Side-chain replacements in a nanobody against a YchJ-like protein

The target was the YchJ-like middle NTF2-like domain-containing protein from Microbacterium.

Target sequence: MTRSSCDCDTGRRYADCCEPFHTVAAHAGTPVELMRSRYSAFARGLNDYLVATWHPGTLPGEIVTDPSVQWTALEIIDAPEPTPRRGIVEFVAHYREGGRDAQLHERSRFVFQSARWWYLDGEHSSS

Starting nanobody, numbered sequentially rather than by an antibody scheme: DVQLVESGGGLVQPGGSLRLSCAASESISSSDGLAWYRQGPGEQRELVAVIIGPGILKYADSVKGRFTISRDNAKNMVYLLMSNLRPEDTAVYYCNRRGKGPWGQGTQVTVSS

Predicted structure:
């Protein structure tokens, strides 16, 4: 039963939250939706979805998810209203690696191009 | 300047294993990525494996299934676990921020019977 809840911590079932994006039944309509769907894809090891939503100009090549990293929680820090073509989402993603808890604090950039949102890249927030 | 120091190389027989280590002098942001490169005798330096951040990896086709890159953020360490080594893996191995900044001295891996 707990596997039916979406990884991105919206409190919704996966089938009603991120699964439609992962199956390409819909496209994420905002940078926050895209970021949440990509987080869920990391948690589920959905390599193809991560590649398909990464802007071709910034994609590092053929990537694979790292099964040694367990994503445990997602916290949105800031998601200002996007412009028609650009968005920012700042988040903390919690994970477990080698039996230790850790976190990724990232400010991710997104662009709207070719009728959909794309992930560009992210910067680590220092201190 | 972040300094990166490679270690763990040595002489091994074909089919053997080694674990290379890369010690960083300070934290490296997830967006900079950390990579292992190698340069064989008379060859150009080539990318072997990249950690872009937690949960995202990339491997050269020649090492997929045999090499594993990993990271310990608490220790500022990146590792390359090499298994089922072949003579063509013989090279000096370097750790770098995806080609940015200065290269270290590297660590020699020699695979020979």
């Amino acid at each position: 039963m707990t596997r039916s809840s979406c990884d991105c911590d919206t409190g919704r079932r996966y089938a009603d939250c991120c699964e439609p994006f992962h199956t390409v039944a819909a496209h994420a309509g905002t940078p926050v939706e895209l970021m949440r769907s990509r987080y869920s894809a990391f948690a589920r090891g959905l390599n193809d979805y991560l590649v398909a939503t990464w802007h071709p100009g910034t994609l590092p090549g053929e990537i694979v998810t790292d099964p040694s990293v367990q994503w445990t929680a997602l916290e949105i820090i800031d998601a200002p209203e996007p412009t028609p073509r650009r968005g920012i989402v700042e988040f903390v993603a919690h994970y477990r690696e080698g039996g230790r808890d850790a976190q990724l604090h990232e400010r991710s950039r997104f662009v709207f191009q070719s009728a959909r949102w794309w992930y560009l890249d992210g910067e680590h927030s220092s201190s | 300047d972040v300094q990166l120091v490679e270690s763990g190389g040595g002489l091994v027989q074909p089919g053997g294993s080694l674990r290379l280590s890369c010690a960083a002098s300070e934290s490296i942001s997830s967006s900079d990525g950390l990579a292992w490169y190698r340069q064989g005798p008379g060859e150009q330096r080539e990318l072997v494996a990249v950690i872009i951040g937690p949960g995202i990896l990339k491997y050269a086709d020649s090492v997929k299934g045999r090499f594993t890159i990993s990271r310990d953020n608490a220790k500022n360490m990146v590792y390359l676990l090499m298994s089922n080594l072949r003579p063509e893996d013989t090279a000096v191995y370097y750790c770098n921020r995806r080609g940015k900044g200065p290269w270290g001295q590297g660590t020699q891996v020699t695979v020979s019977s």

All structures and outcomes described here were predicted by a model, and none was measured in an experiment.

The first variant carried L57F in CDR2 and came out far behind the starting nanobody, the initial reference, in the prediction. Binder L57 had made a backbone-to-backbone hydrogen bond with target V64 and rested against target D66. With phenylalanine, the binder could not be placed reliably on the target. The rigid ring may have fitted poorly where the two backbones met.

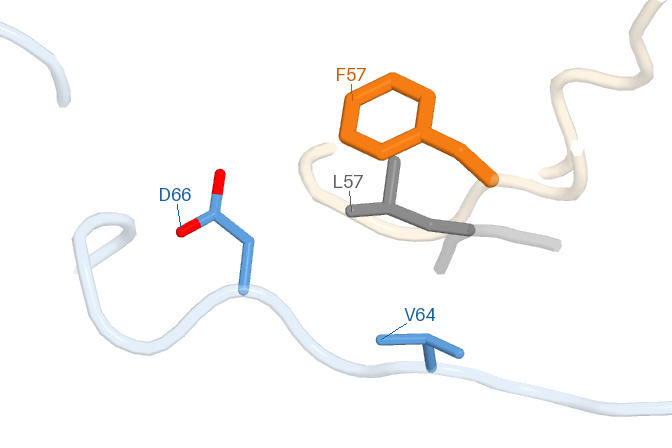
Binder replacement L57F beside target V64 and D66, with the old side chain in gray, the new one in orange and target residues in blue. Throughout, dashed lines are the polar contacts of just the one model drawn; some don't hold up in repeat predictions, and the text doesn't count them.

G101N, in CDR3, left the prediction about level with the reference. Neither glycine nor asparagine kept a steady contact with the target, which probably explained why the added amide mattered so little. The replacement was not kept.

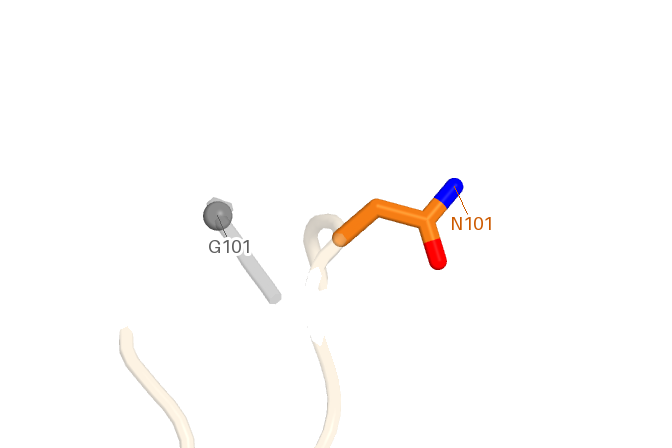
Binder replacement G101N, with the old binder laid onto the new pose and no target residue near enough to draw.

S31L in CDR1 and I56L in CDR2 together gave a predicted gain. Binder S31 had only grazed target H124, and L31 had no lasting contact. L56 lay against the same hydrophobic target residues as I56 had, namely F42, W54 and I63. Elsewhere, binder framework residue N73 gained a hydrogen bond to target E97. Leucine branches farther from the backbone than isoleucine and may have suited the patch better, but neither replacement could be credited separately. This variant became the reference.

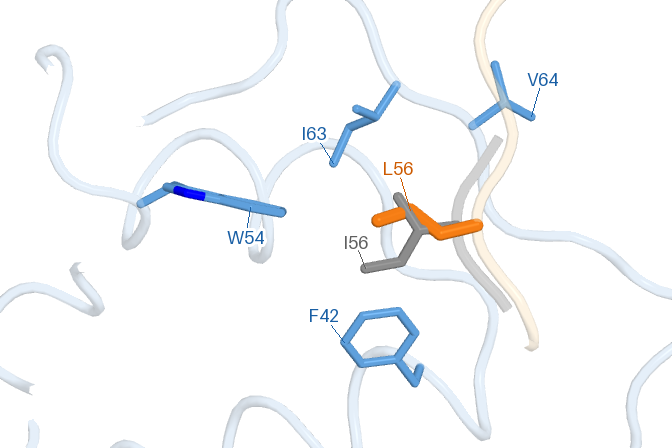
Binder replacement I56L among target F42, W54, I63 and V64.

With Y59L in CDR2, the nanobody was a poorer predicted binder than the reference. Binder Y59 had brushed target E62, and leucine made similarly faint contact with target E62 and V64. The hydrogen bond from binder N73 to target E97 disappeared. The local contacts explained little, although the lost bond suggested a shift in how the binder sat. Y59 was retained.

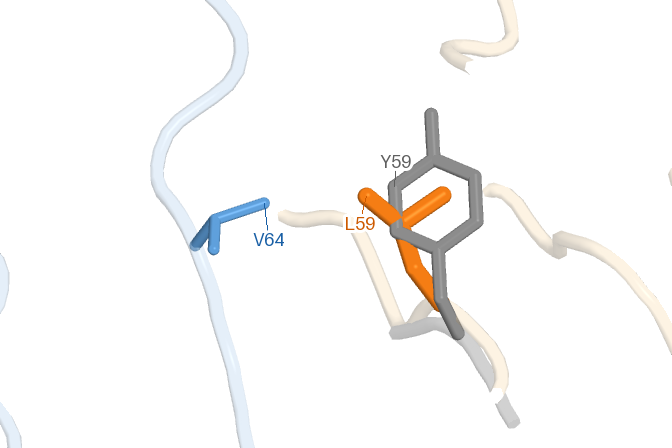
Binder replacement Y59L next to target V64.

Combining I52F and Y59E, both in CDR2, produced a large predicted loss. In the reference, binder I52 leaned on target P60 and binder Y59 lightly touched target E62, whereas the variant had no dependable binding arrangement. The phenyl ring might have crowded the proline, or the new glutamate might have been repelled by target E62. The two effects could not be separated, and both replacements were dropped.

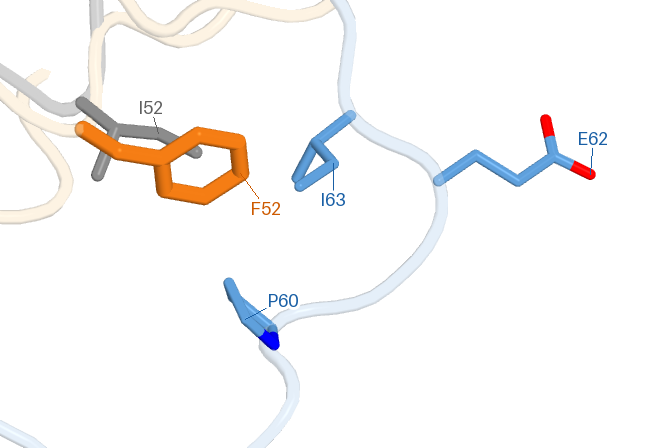
Binder replacement I52F near target P60, E62 and I63.

The CDR2 replacement L56F was predicted to destabilize the complex greatly. Binder L56 had nestled against target F42, W54 and I63, but with phenylalanine the model did not settle on a trustworthy complex. Aromatic neighbours can welcome another ring, so the result suggested that this patch selected for size and shape as well as hydrophobicity. The reference kept L56.

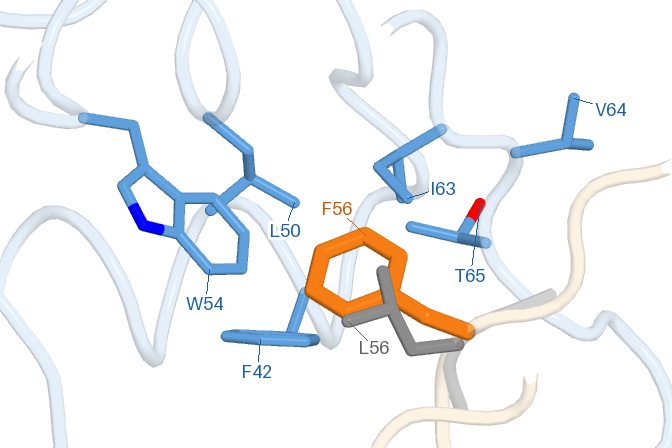
Binder replacement L56F with target F42, L50, W54, I63, V64 and T65.

The variant with K58I in CDR2 was expected to be a stronger binder. Binder K58 had donated a hydrogen bond to the backbone of target P60. Isoleucine gave up that bond and instead sat against target P60 and I63. Covering these nonpolar residues was plausibly worth more than a hydrogen bond for which water could compete. K58I joined S31L and I56L in the reference.

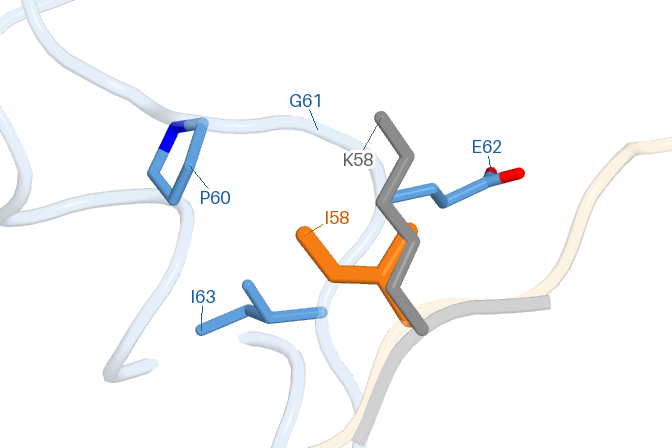
Binder replacement K58I alongside target P60, G61, E62 and I63.

P54F and Y59F, made together in CDR2, yielded a much poorer predicted binder. Binder P54 had fitted against target W71, Y95 and L104, all on strands, while binder Y59 in this reference lay on target V64. The variant's position on the target was uncertain. Phenylalanine at binder position 54 may have been too large for the space that proline occupied, though removal of the tyrosine hydroxyl could also have contributed. Neither was carried forward.

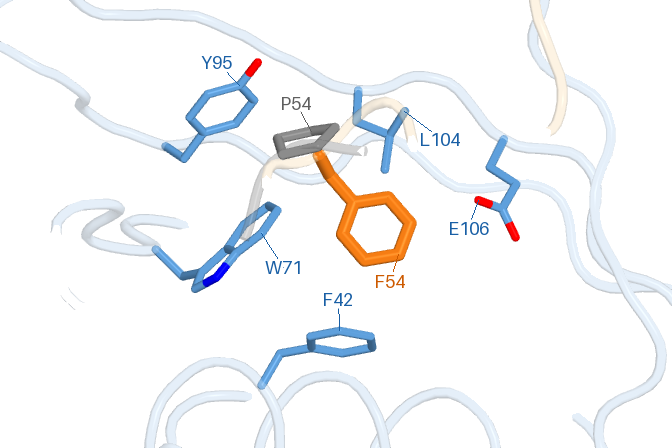
Binder replacement P54F facing target F42, W71, Y95, L104 and E106.

A variant pairing S29Q in CDR1 with L57N in CDR2 fell far behind in the prediction. Binder position 29 merely traded a glancing contact with target Y95 for one with target A102. Binder N57 preserved the backbone hydrogen bond to target V64 but lost the packing that leucine had provided against target V64 and D66. This suggested that backbone pairing needed support from the side chain, although an effect of S29Q was not excluded. The reference was unchanged.

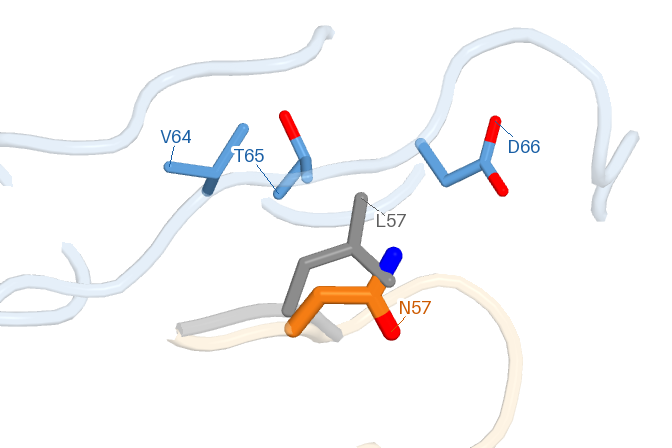
Binder replacement L57N beside target V64, T65 and D66.

P54V, in CDR2, was predicted to stabilize the complex. Valine met the same target residues as proline had, W71, Y95 and L104, so the contacts alone did not explain the gain. Its compact, branched side chain may have filled the hydrophobic site more snugly, or removing the proline ring may have let the loop relax. The variant became the reference, now carrying S31L, P54V, I56L and K58I.

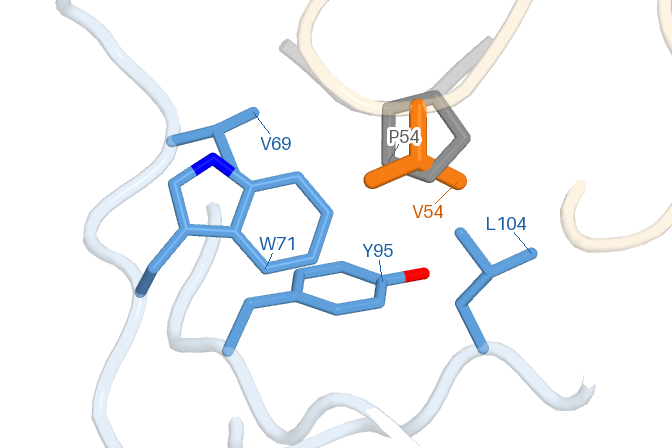
Binder replacement P54V among target V69, W71, Y95 and L104.

After L56G in CDR2, the nanobody was expected to be a much weaker binder. Glycine removed the side chain that had rested on target F42, W54 and I63, and no reliable docking emerged. Leaving that hydrophobic patch uncovered was the likely cost, perhaps compounded by extra flexibility next to binder G55. The variant was set aside.

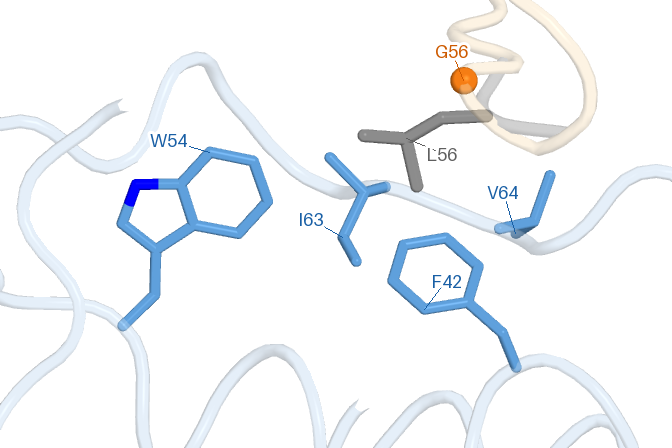
Binder replacement L56G, laid onto the earlier design's pose, with target F42, W54, I63 and V64.

A single CDR2 replacement, L57T, brought a large predicted loss. Binder L57 had paired with the backbone of target V64 and lain against target D66, but the threonine variant was modelled too uncertainly to assign contacts. Threonine is shorter and more polar, and it branches next to the backbone. Taken with the phenylalanine and asparagine variants, this pointed to a preference for leucine's particular reach and nonpolar shape. L57 stayed.

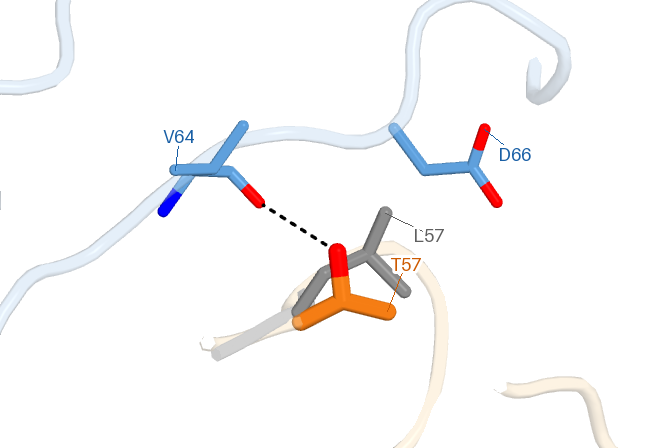
Binder replacement L57T near target V64 and D66.

V54L in CDR2 made the nanobody a far poorer predicted binder. Valine had been seated against target W71, Y95 and L104, and with leucine the model found no convincing placement. Leucine is just as nonpolar but has an extra carbon and branches farther out, so the site appeared to have little tolerance for added length. The reference kept V54.

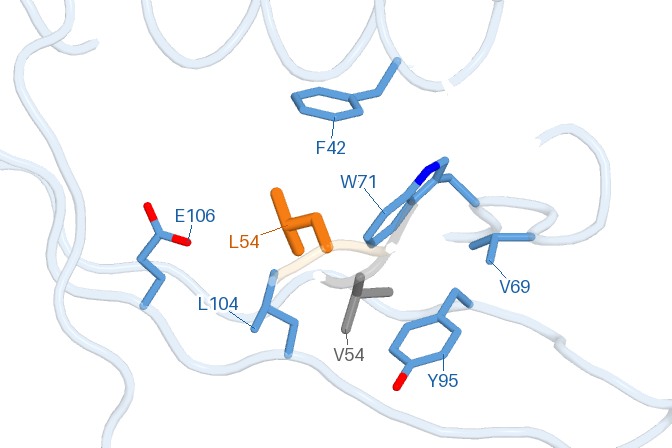
Binder replacement V54L, laid onto the earlier design's pose, with target residues including W71, Y95 and L104.

The prediction for G55H, in CDR2, put the variant far behind the reference. Binder G55 had formed a backbone-to-backbone hydrogen bond with target D66, while the histidine variant lacked a well-defined bound position. Glycine allows close approach and backbone angles that other residues adopt with difficulty, and either property may have been needed for this bond. G55 was retained.

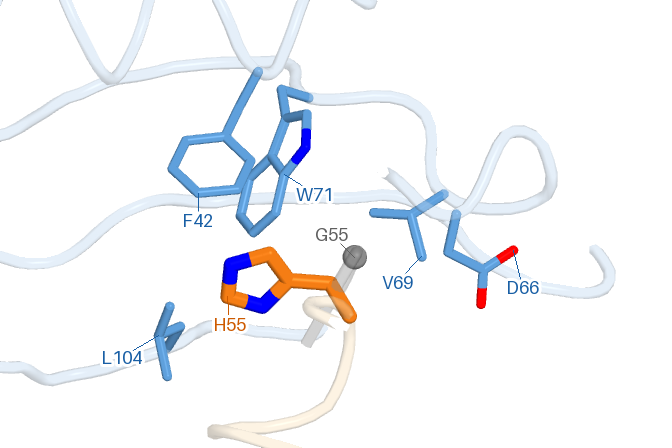
Binder replacement G55H with target F42, D66, V69, W71 and L104.

Together, V54L and L57H in CDR2 were predicted to destabilize the complex severely. The reference had binder V54 against target W71, Y95 and L104, and binder L57 along target V64 and D66. None of these contacts could be assessed in the variant, whose placement was unreliable. Because V54L had already caused a large predicted loss alone, the result said little about histidine except that it offered no rescue. Both were discarded.

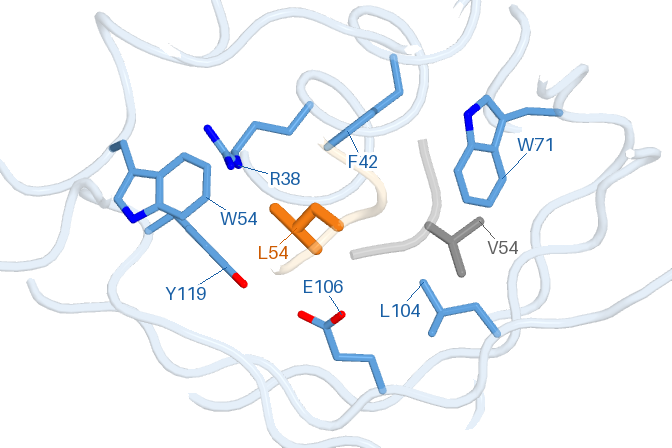
Binder replacement V54L in the paired variant, laid onto the earlier design's pose, with target residues including F42, W54, W71 and L104.

The variant bearing I52V and G55F in CDR2 was expected to be a far weaker binder. Binder I52 had contacted target P60 and binder G55 had bonded to the backbone of target D66, but the variant gave no credible complex. As with G55H, a bulky ring in place of glycine may have disrupted the backbone pairing. Shortening I52 could have added to the loss, though it was not tested alone. The reference stood.

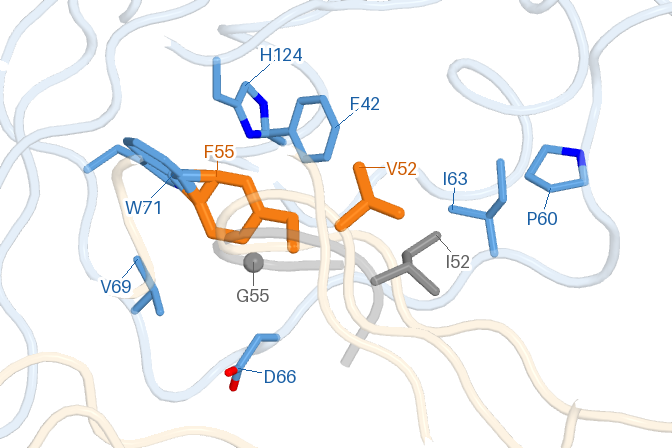
Binder replacements G55F and I52V with target residues including P60, I63, D66 and V69.

For L57W in CDR2, the result was a large predicted loss. Leucine's backbone bond to target V64 and its contact with target D66 gave way to an unresolved binding mode. Tryptophan offered more nonpolar surface but, like phenylalanine, was probably the wrong shape to lie along this target loop. It was not adopted.

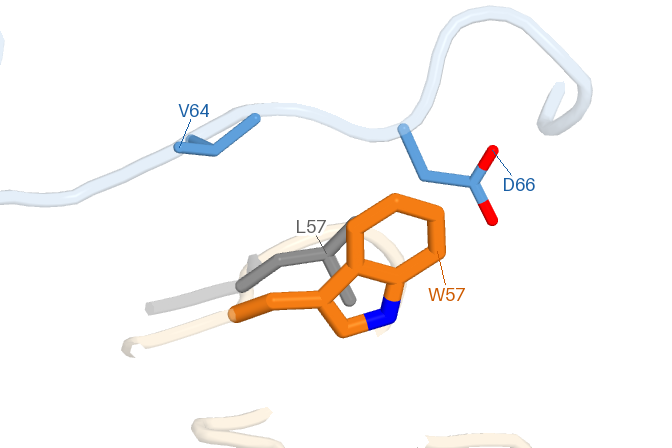
Binder replacement L57W next to target V64 and D66.

L56D, in CDR2, left the nanobody far behind in the prediction. Binder L56 had covered target F42, W54 and I63, and the aspartate variant could not be docked with any certainty. Although aspartate branches at the same carbon as leucine, burying its charge among nonpolar residues would probably cost hydration with nothing in return. The reference kept leucine.

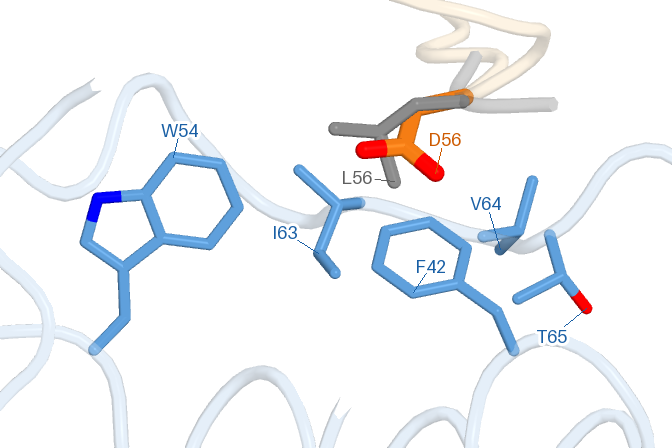
Binder replacement L56D, laid onto the earlier design's pose, with target F42, W54, I63, V64 and T65.

The best design overall was the reference carrying S31L, P54V, I56L and K58I. It was a much better predicted binder than the starting nanobody, and its interface was modelled with moderate confidence.

Final sequence: DVQLVESGGGLVQPGGSLRLSCAASESISSLDGLAWYRQGPGEQRELVAVIIGVGLLIYADSVKGRFTISRDNAKNMVYLLMSNLRPEDTAVYYCNRRGKGPWGQGTQVTVSS

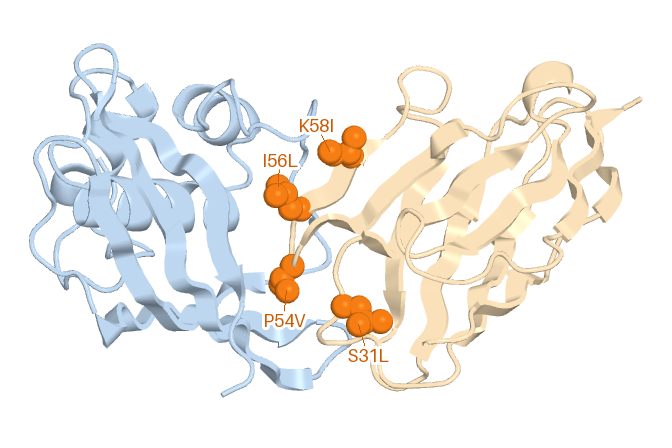
The whole final complex, with the target in pale blue, the binder in pale orange and the side chains that differ from the start as orange spheres.

For this target, the predictions favored an interface carried by binder CDR2 positions 52 and 54 to 59, with closely sized aliphatic side chains on nonpolar target surfaces. At binder position 54, against target W71, Y95 and L104, they preferred valine to proline and strongly to leucine. At binder position 56, against target F42, W54 and I63, they favored leucine far above phenylalanine, glycine or aspartate. Isoleucine also occupied that site, and leucine's advantage over it was seen only together with S31L. At binder position 58 they preferred isoleucine to lysine, and in the final design it lay against target P60, G61 and I63.

The predictions also favored keeping the backbone hydrogen bonds from binder G55 to target D66 and from binder L57 to target V64. That meant glycine at 55 and leucine at 57, since every variant with a ring at either position, or a short polar residue at 57, showed a large predicted loss. Binder Y59, on target V64, was preferred to leucine. Binder I52, on target P60, was changed only alongside other replacements, so its needs remained less certain.

Around this core, the final model had salt bridges from binder framework residues K64 and R71 to target E62 and E97, respectively. Binder N73 was hydrogen bonded to target E97, binder A74 rested against target R100, and binder D61 sat near the like charge of target E62. None of these framework positions was varied, so their contributions were unknown. Within the core, the predictions favored avoiding added aromatic bulk, extra length at binder position 54, and either a charge or a missing side chain at binder position 56.